User: The target is a UBC core domain-containing protein from sordariomyceta, possibly just one domain of it, and the binder is a nanobody.

Target: MTKHLQRRLLRDITELQQEPYPSVSLHTRDDDLRRACLVLRPEGWMPMHTTVIFVDRYPLVAPQIMMNTVVNHPNVIGSYICASVLNTFEGYTPSYTLKGIAIQMLSFFNS

Starting nanobody: DVQLVESGGGLVQPGGSLRLSCAASESLLRIFFMAWYRQGPGEQRELVAVITRDGVTWYADSVKGRFTISRDNAKNMVYLLMSNLRPEDTAVYYCNRLRNDPWGQGTQVTVSS

Computed backbone of the complex, before any changes:
């Protein structure tokens, strides 16, 4: 894992620790830096447990975020979340931190 | 479970220096993030510094330029070198894996004239 990716992951993780956002929590693993559990608590939904995978070209490429909770939503197909913020060629921008992505996902489910 | 034991705290005058130590019961090679936190009197515990296994660091703005985190993976040790200490640095200092329980007993740092 490159030191550039490590610096970006530190920014993402420490931002959430220092400036917590209601309805978002991140749980990291000791031995697998590329994978984390992101829990989203959008209003009116049960907590949504997701797996975040920081792919090699993150943040130039969006992280993979997979749904682990059974969610009845037209844009959630099994574990796949069809959201523009998660699409590198659509709504994703490298300027989003993981917190920024999570906030956009909360908005996506809060309607 | 990883046991982490903090040491090296004490009473120091403003402008002084201390080095805190954290001994781990297991190999640090399995633990990618190591961190120092602190909790001052009547305050919430706050993140102070983080270091990756490869030596990449992060510091809270309140300590940046004054504190240096380091780790010796071969000796299973994490250190916090604190310089130019101020009264507001008075706290119990804890080392931990990033965002993990349980907490050790910590080591008290008191900065006072």
């Amino acid at each position: 894992m490159t030191k550039h990716l490590q610096r970006r992951l530190l920014r993402d993780i420490t931002e959430l620790q220092q400036e917590p956002y209601p309805s978002v929590s991140l749980h990291t693993r000791d031995d697998d830096l590329r994978r984390a559990c992101l829990v989203l608590r959008p209003e009116g939904w049960m907590p949504m447990h997701t797996t975040v995978i920081f792919v090699d070209r993150y943040p130039l490429v969006a992280p993979q975020i997979m749904m682990n909770t059974v969610v009845n939503h037209p844009n959630v197909i099994g574990s796949y979340i069809c959201a523009s913020v998660l699409n590198t060629f659509e709504g994703y921008t490298p300027s989003y931190t993981l917190k920024g992505i999570a906030i956009q996902m909360l908005s996506f489910f809060n309607s | 479970d990883v046991q982490l034991v903090e040491s090296g705290g004490g009473l120091v005058q403003p402008g002084g220096s201390l080095r805190l130590s954290c001994a781990a019961s297991e190999s640090l090679l399995r633990i990618f993030f190591m961190a120092w936190y602190r909790q001052g009197p009547g305050e919430q515990r706050e993140l102070v510094a983080v270091i990756t296994r490869d030596g990449v660091t992060w510091y809270a703005d309140s300590v940046k330029g004054r504190f240096t985190i380091s780790r010796d993976n071969a000796k299973n040790m994490v250190y916090l070198l604190m310089s130019n200490l101020r009264p507001e640095d008075t706290a119990v200092y804890y080392c931990n894996r990033l965002r993990n329980d349980p907490w050790g007993q910590g080591t008290q740092v008191t900065v006072s004239s």

What is the site like?

Reply: A target helix offers hydrophobic Leu9, Leu10 and Ile13 among polar Lys3, Gln6, Arg7, Thr14, Gln17 and Gln18. A neighbouring loop adds Thr28, acidic Asp30 and Leu33. Numbering is sequential along each chain, not by an antibody scheme. All structures and outcomes here are computed, with a prediction model's interface score deciding each comparison in place of an assay.

User: Each trial mutates the reference, the best nanobody so far. How do Thr52→Ile and Asn100→Arg fare?

Reply: They score below the starting design. In CDR2, isoleucine still touches the target's Gln6 and Leu10 but lacks the hydroxyl that hydrogen-bonds to Gln6. In CDR3, Arg100 turns an unengaged position into one that bonds to target Thr28 and Asp30, while binder Arg97 loses its packing against Asp30. The losses may outweigh the gains.

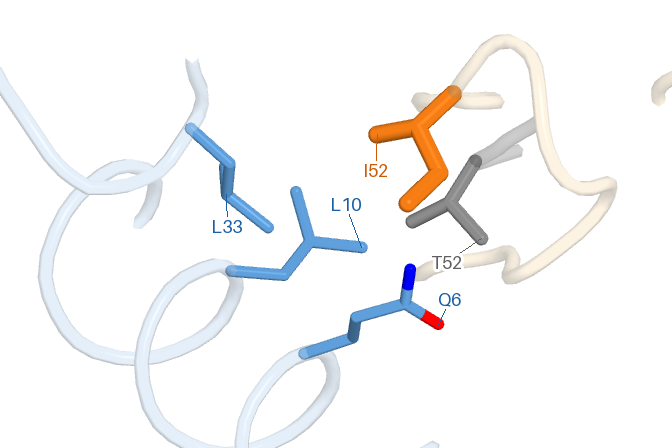
Thr52→Ile near target Gln6, Leu10 and Leu33, with the old side chain gray, the new one orange and target residues blue. Here and below, any dashes link polar atoms that lie close in one sampled model; only those that persist from model to model count as bonds in the text.

User: What about Trp58→Ser with Arg99→Leu?

Reply: That pair is far inferior by the score. Leu99 in CDR3 reaches target Ile13, Gln17, Leu26 and Thr28, where arginine only grazes Gln17. In CDR2, however, serine trades tryptophan's hydrogen bond to Thr14 and its cover of Thr14 and Gln18 for contact with Leu10. Losing the broad ring is the likely cost.

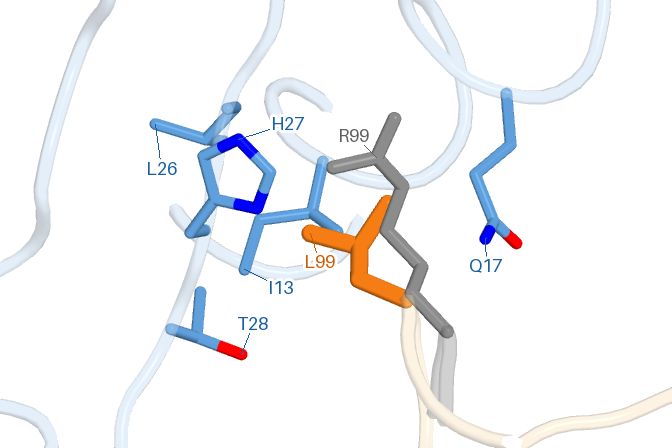
Arg99→Leu with target Ile13, Gln17, Leu26 and Thr28.

User: And Arg30→Tyr with Leu98→Phe?

Reply: The result is below the reference. Position 30 in CDR1 only skims the target loop either way. Phe98 keeps leucine's contact with target Ile13 and adds Thr14 and Gln17, so the contacts don't explain the decline.

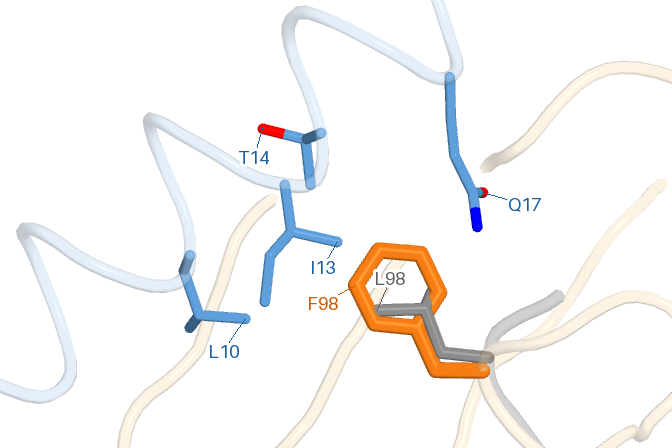
Leu98→Phe with target Ile13, Thr14 and Gln17.

User: How about Phe32→His and Asp101→Gly?

Reply: This design scores above the start and becomes the reference. His32 in CDR1 keeps the backbone hydrogen bond to target Asp30 and the contact with Leu33, though not with Gln6. Position 101 has no stable target contact before or after. Removing a negative charge or loosening CDR3 might help, but neither mutation can be credited alone.

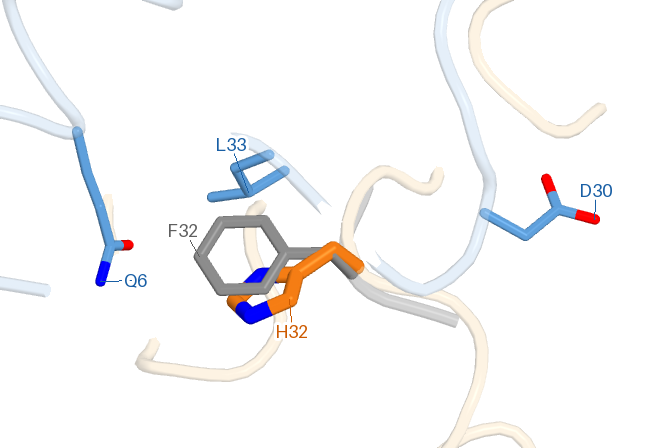
Phe32→His with target Gln6, Asp30 and Leu33.

User: What do Arg97→Ser and Asn100→Arg do?

Reply: They are superior by the score, and both are carried forward. Ser97 replaces a salt bridge to target Asp30 with a hydrogen bond, and Arg100 now lies against Gln17. The binder's Ile31 gains contact with Asp30, and its Arg99 with Thr28 and Asp30. A smaller residue at 97 may let its neighbours settle onto the loop.

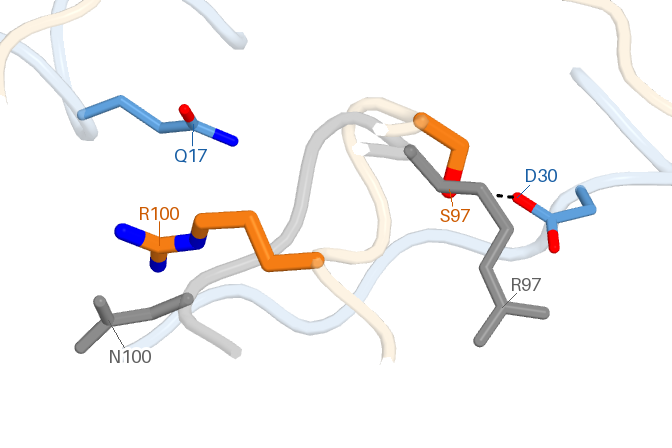
Arg97→Ser and Asn100→Arg with target Gln17 and Asp30.

User: Then Val56→Tyr with Ser97→Asn?

Reply: This trial falls far below the reference. Valine in CDR2 touches target Lys3, Gln6 and Arg7, whereas tyrosine misses Gln6. Asn97 still hydrogen-bonds to Asp30, but binder Leu98 loses its backbone bond to Thr28, and Arg99 its packing against Asp30. Either replacement may be too bulky.

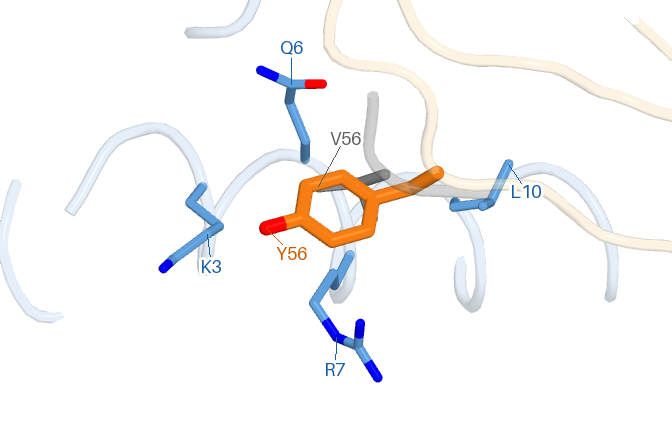
Val56→Tyr with target Lys3, Gln6, Arg7 and Leu10.

User: What happens with Asp54→Tyr and Val56→Ile?

Reply: The design is inferior by the score. Ile56 touches the same target residues as valine. Tyr54 stays against target Gln6 but gives up aspartate's hydrogen bond to it, which seems the likelier cause.

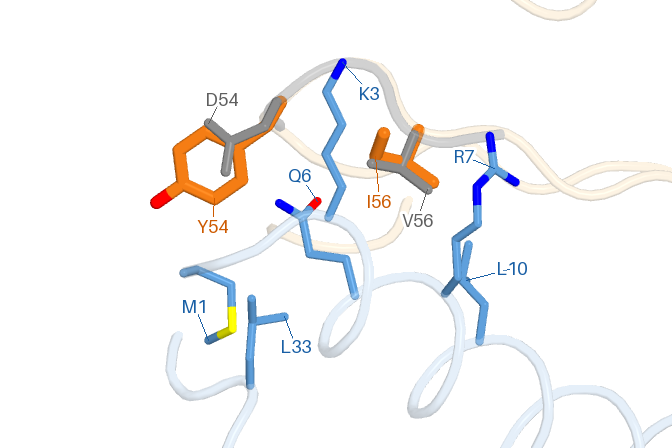
Asp54→Tyr and Val56→Ile with target Lys3, Gln6, Arg7 and Leu10.

User: And Arg30→Phe with Arg100→Gly?

Reply: Together they score far below the reference. Position 30 remains marginal, while glycine removes the side chain resting on target Gln17. Hydrogen bonds also vanish from binder Tyr37 to Gln17, and from the Leu98 backbone to Gln17 and Thr28. Arg100 may help hold this network in place.

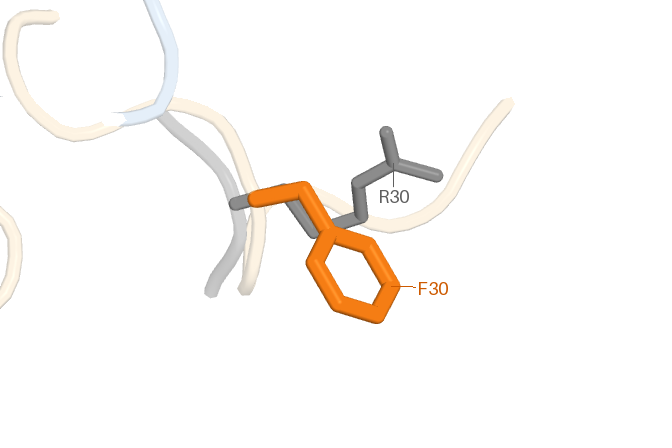
Arg30→Phe, with no target residue near enough to draw.

User: How do Thr52→Val and Ser97→Pro compare?

Reply: By the score, they are far inferior. Each removes a bonding hydroxyl. Val52 keeps target Leu10 but loses Gln6, and Pro97 hardly reaches Asp30. Proline may also distort CDR3, since binder Leu98 and Arg99 both lose interactions with Thr28.

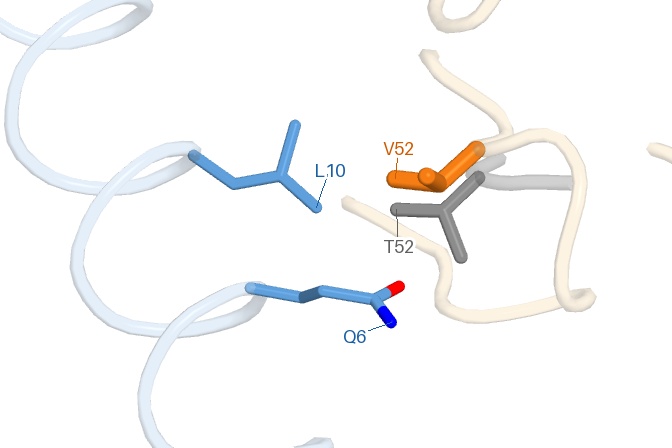
Thr52→Val with target Gln6 and Leu10.

User: What about Ile31→Asn and Phe33→Met in CDR1?

Reply: They land far below the reference. Phenylalanine spans target Leu10, Ile13 and Leu33, but methionine reaches only Leu33. Asn31 exchanges contact with target Asp30 for a backbone bond to target Asp31, while binder His32 loses its hold on the loop and Tyr37 its bond to Gln17. The rigid ring probably helps bridge helix and loop.

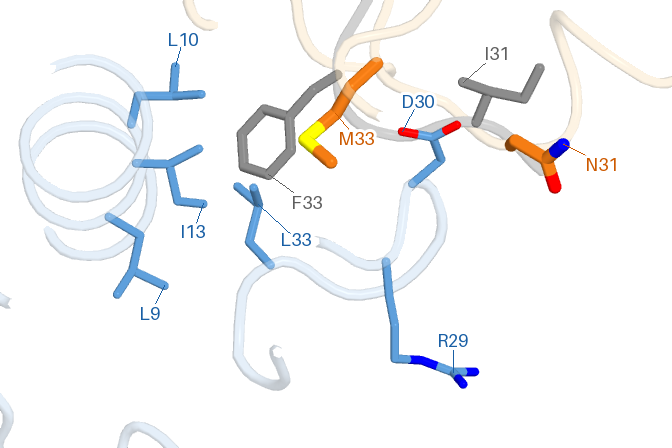
Ile31→Asn and Phe33→Met with target Leu10, Ile13, Asp30 and Leu33.

User: And Trp58→Thr with Arg99→Ser?

Reply: This variant is far inferior by the score. Thr58 touches target Leu10 but abandons Thr14 and Gln18, as serine does there. Ser99 offers a hydrogen bond to Asp30 in place of arginine's salt bridge and its packing against Thr28 and Asp30. Both side chains look too short for these roles.

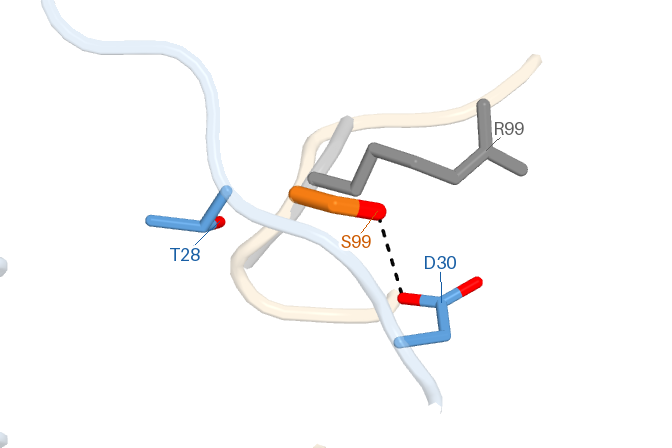
Arg99→Ser with target Thr28 and Asp30.

User: What comes of Val56→Ile with Leu98→Val?

Reply: The pair scores above the reference and is kept. Isoleucine's extra carbon adds target Leu10 to Lys3, Gln6 and Arg7. Val98 retains Ile13 and the backbone bond to Gln17, but not the one to Thr28. Binder His32 also gains Met1 and Gln6, and Phe33 gains Leu9, suggesting a closer fit along the helix. Ile56's presence here further points to Tyr54 as the earlier problem.

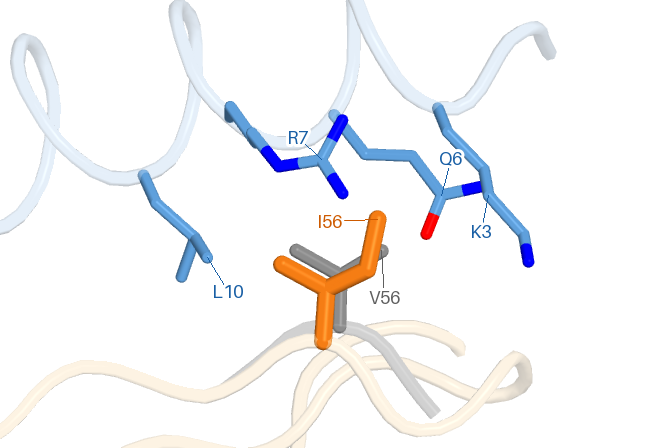
Val56→Ile with target Lys3, Gln6, Arg7 and Leu10.

User: How about Arg30→Tyr and Ile56→Leu?

Reply: The score drops far below the new reference's. Leucine, the same size but differently branched, loses target Leu10, and binder Thr52 stops packing against Gln6. Shape may matter at 56. Tyr30 only brushes the loop, yet it could contribute, as every trial with an aromatic there scores lower.

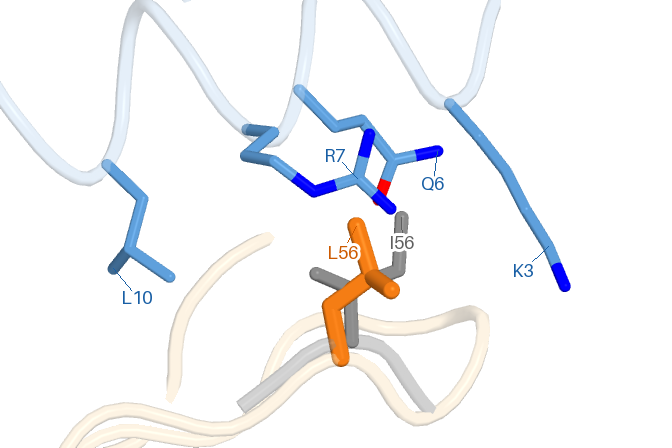
Ile56→Leu with target Lys3, Gln6, Arg7 and Leu10.

User: Then Ile31→Tyr with Arg100→Pro?

Reply: That combination is far inferior by the score. Tyr31 still meets target Asp30, but Pro100 scarcely reaches Gln17. Binder His32 loses Gln6 and Trp58 loses Leu10, so the effect seems to spread across the interface.

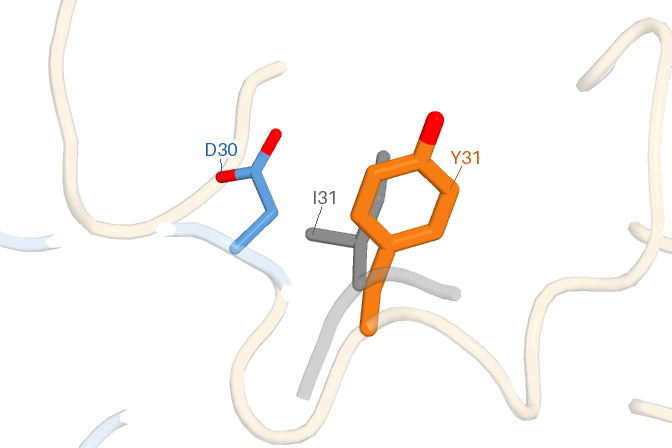
Ile31→Tyr with target Asp30.

User: What if His32→Phe and Ile56→Val restore two starting residues?

Reply: The design scores far below the reference. Phe32 lacks histidine's contact with target Met1, although Val56 keeps isoleucine's partners. Binder Phe33, Trp58 and Arg99 lose Leu9, Leu10 and Thr28 respectively. This supports His32 and Ile56 as a pair without separating their effects.

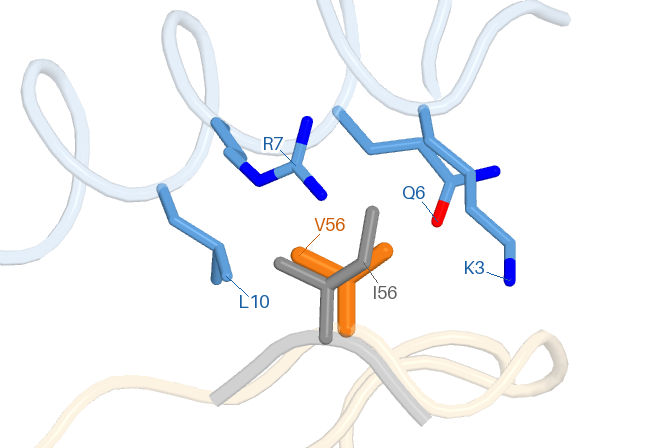
Ile56→Val with target Lys3, Gln6, Arg7 and Leu10.

User: And Thr52→Met with Arg99→His?

Reply: They are far inferior by the score. The nanobody cannot be placed reliably, so its new contacts are unknown. Plausibly, methionine forfeits the hydrogen bond to target Gln6, and mostly neutral histidine the salt bridge to Asp30.

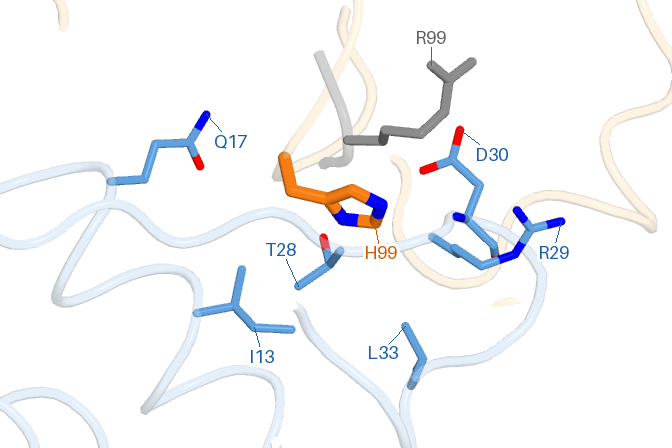
Arg99→His with target Gln17, Thr28 and Asp30.

User: How do Phe33→Met and Val50→Ser fare?

Reply: They come in far below the reference. Met33 keeps target Leu10, Ile13 and Leu33 this time but loses Leu9. Polar Ser50 in CDR2 only grazes Leu10, which valine packs against. Binder Thr52 also loses Leu10, and Trp58 its bond to Thr14, suggesting a loosened hydrophobic centre.

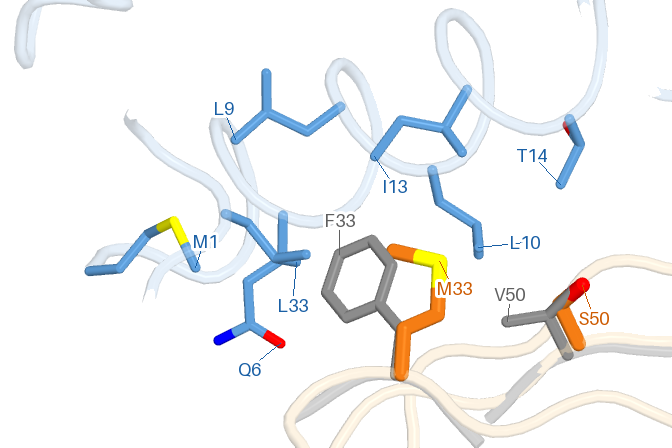
Phe33→Met and Val50→Ser with target Leu9, Leu10, Ile13, Thr14 and Leu33.

User: What about Thr52→Ala with Ser97→Glu?

Reply: This pair scores far below the reference, with a placement too uncertain to read contacts from. Alanine cannot supply threonine's hydrogen bond to target Gln6, and glutamate might repel Asp30, serine's former partner.

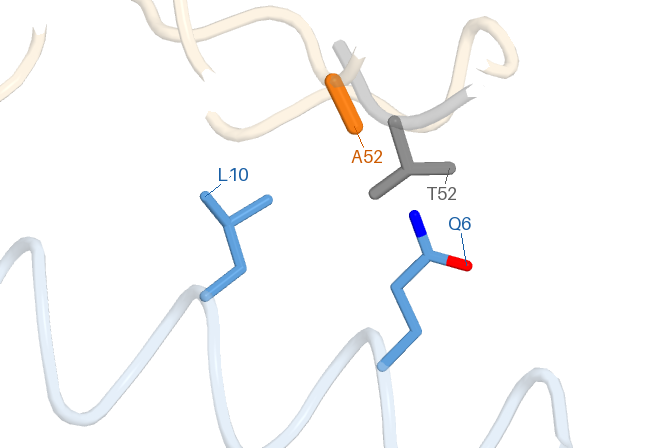
Thr52→Ala with target Gln6 and Leu10.

User: Which design is best overall?

Reply: It is the one carrying Phe32→His, Val56→Ile, Arg97→Ser, Leu98→Val, Asn100→Arg and Asp101→Gly. It scores far above the start, and its interface is confidently predicted.

Final nanobody: DVQLVESGGGLVQPGGSLRLSCAASESLLRIHFMAWYRQGPGEQRELVAVITRDGITWYADSVKGRFTISRDNAKNMVYLLMSNLRPEDTAVYYCNSVRRGPWGQGTQVTVSS

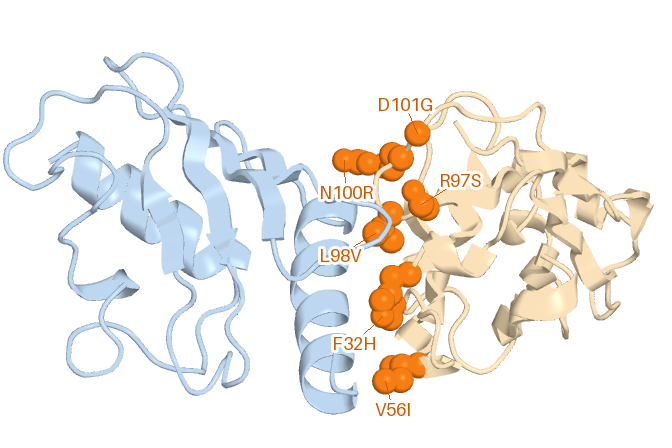
The final complex, with the target pale blue, the binder pale orange and side chains that differ from the start as orange spheres.

User: What does this target want from a binder?

Reply: The predictions favor hydrophobic cover around the target's Leu10 and Ile13: aromatic Phe33 and Trp58, with compact, beta-branched Val50, Ile56 and Val98. Around that centre they favor polar partners, namely Thr52 and Asp54 for target Gln6, and framework Tyr37 and long Arg100 for Gln17. Target Asp30 is best met by small Ser97, positive Arg99 and the backbone of His32.

They disfavor shrinking 58 or 100, replacing the ring at 33, removing hydrogen bonds at 52 or 54, losing the charge at 99, and putting bulk, proline or an acid at 97. Because the mutations come in pairs, each preference is an inference.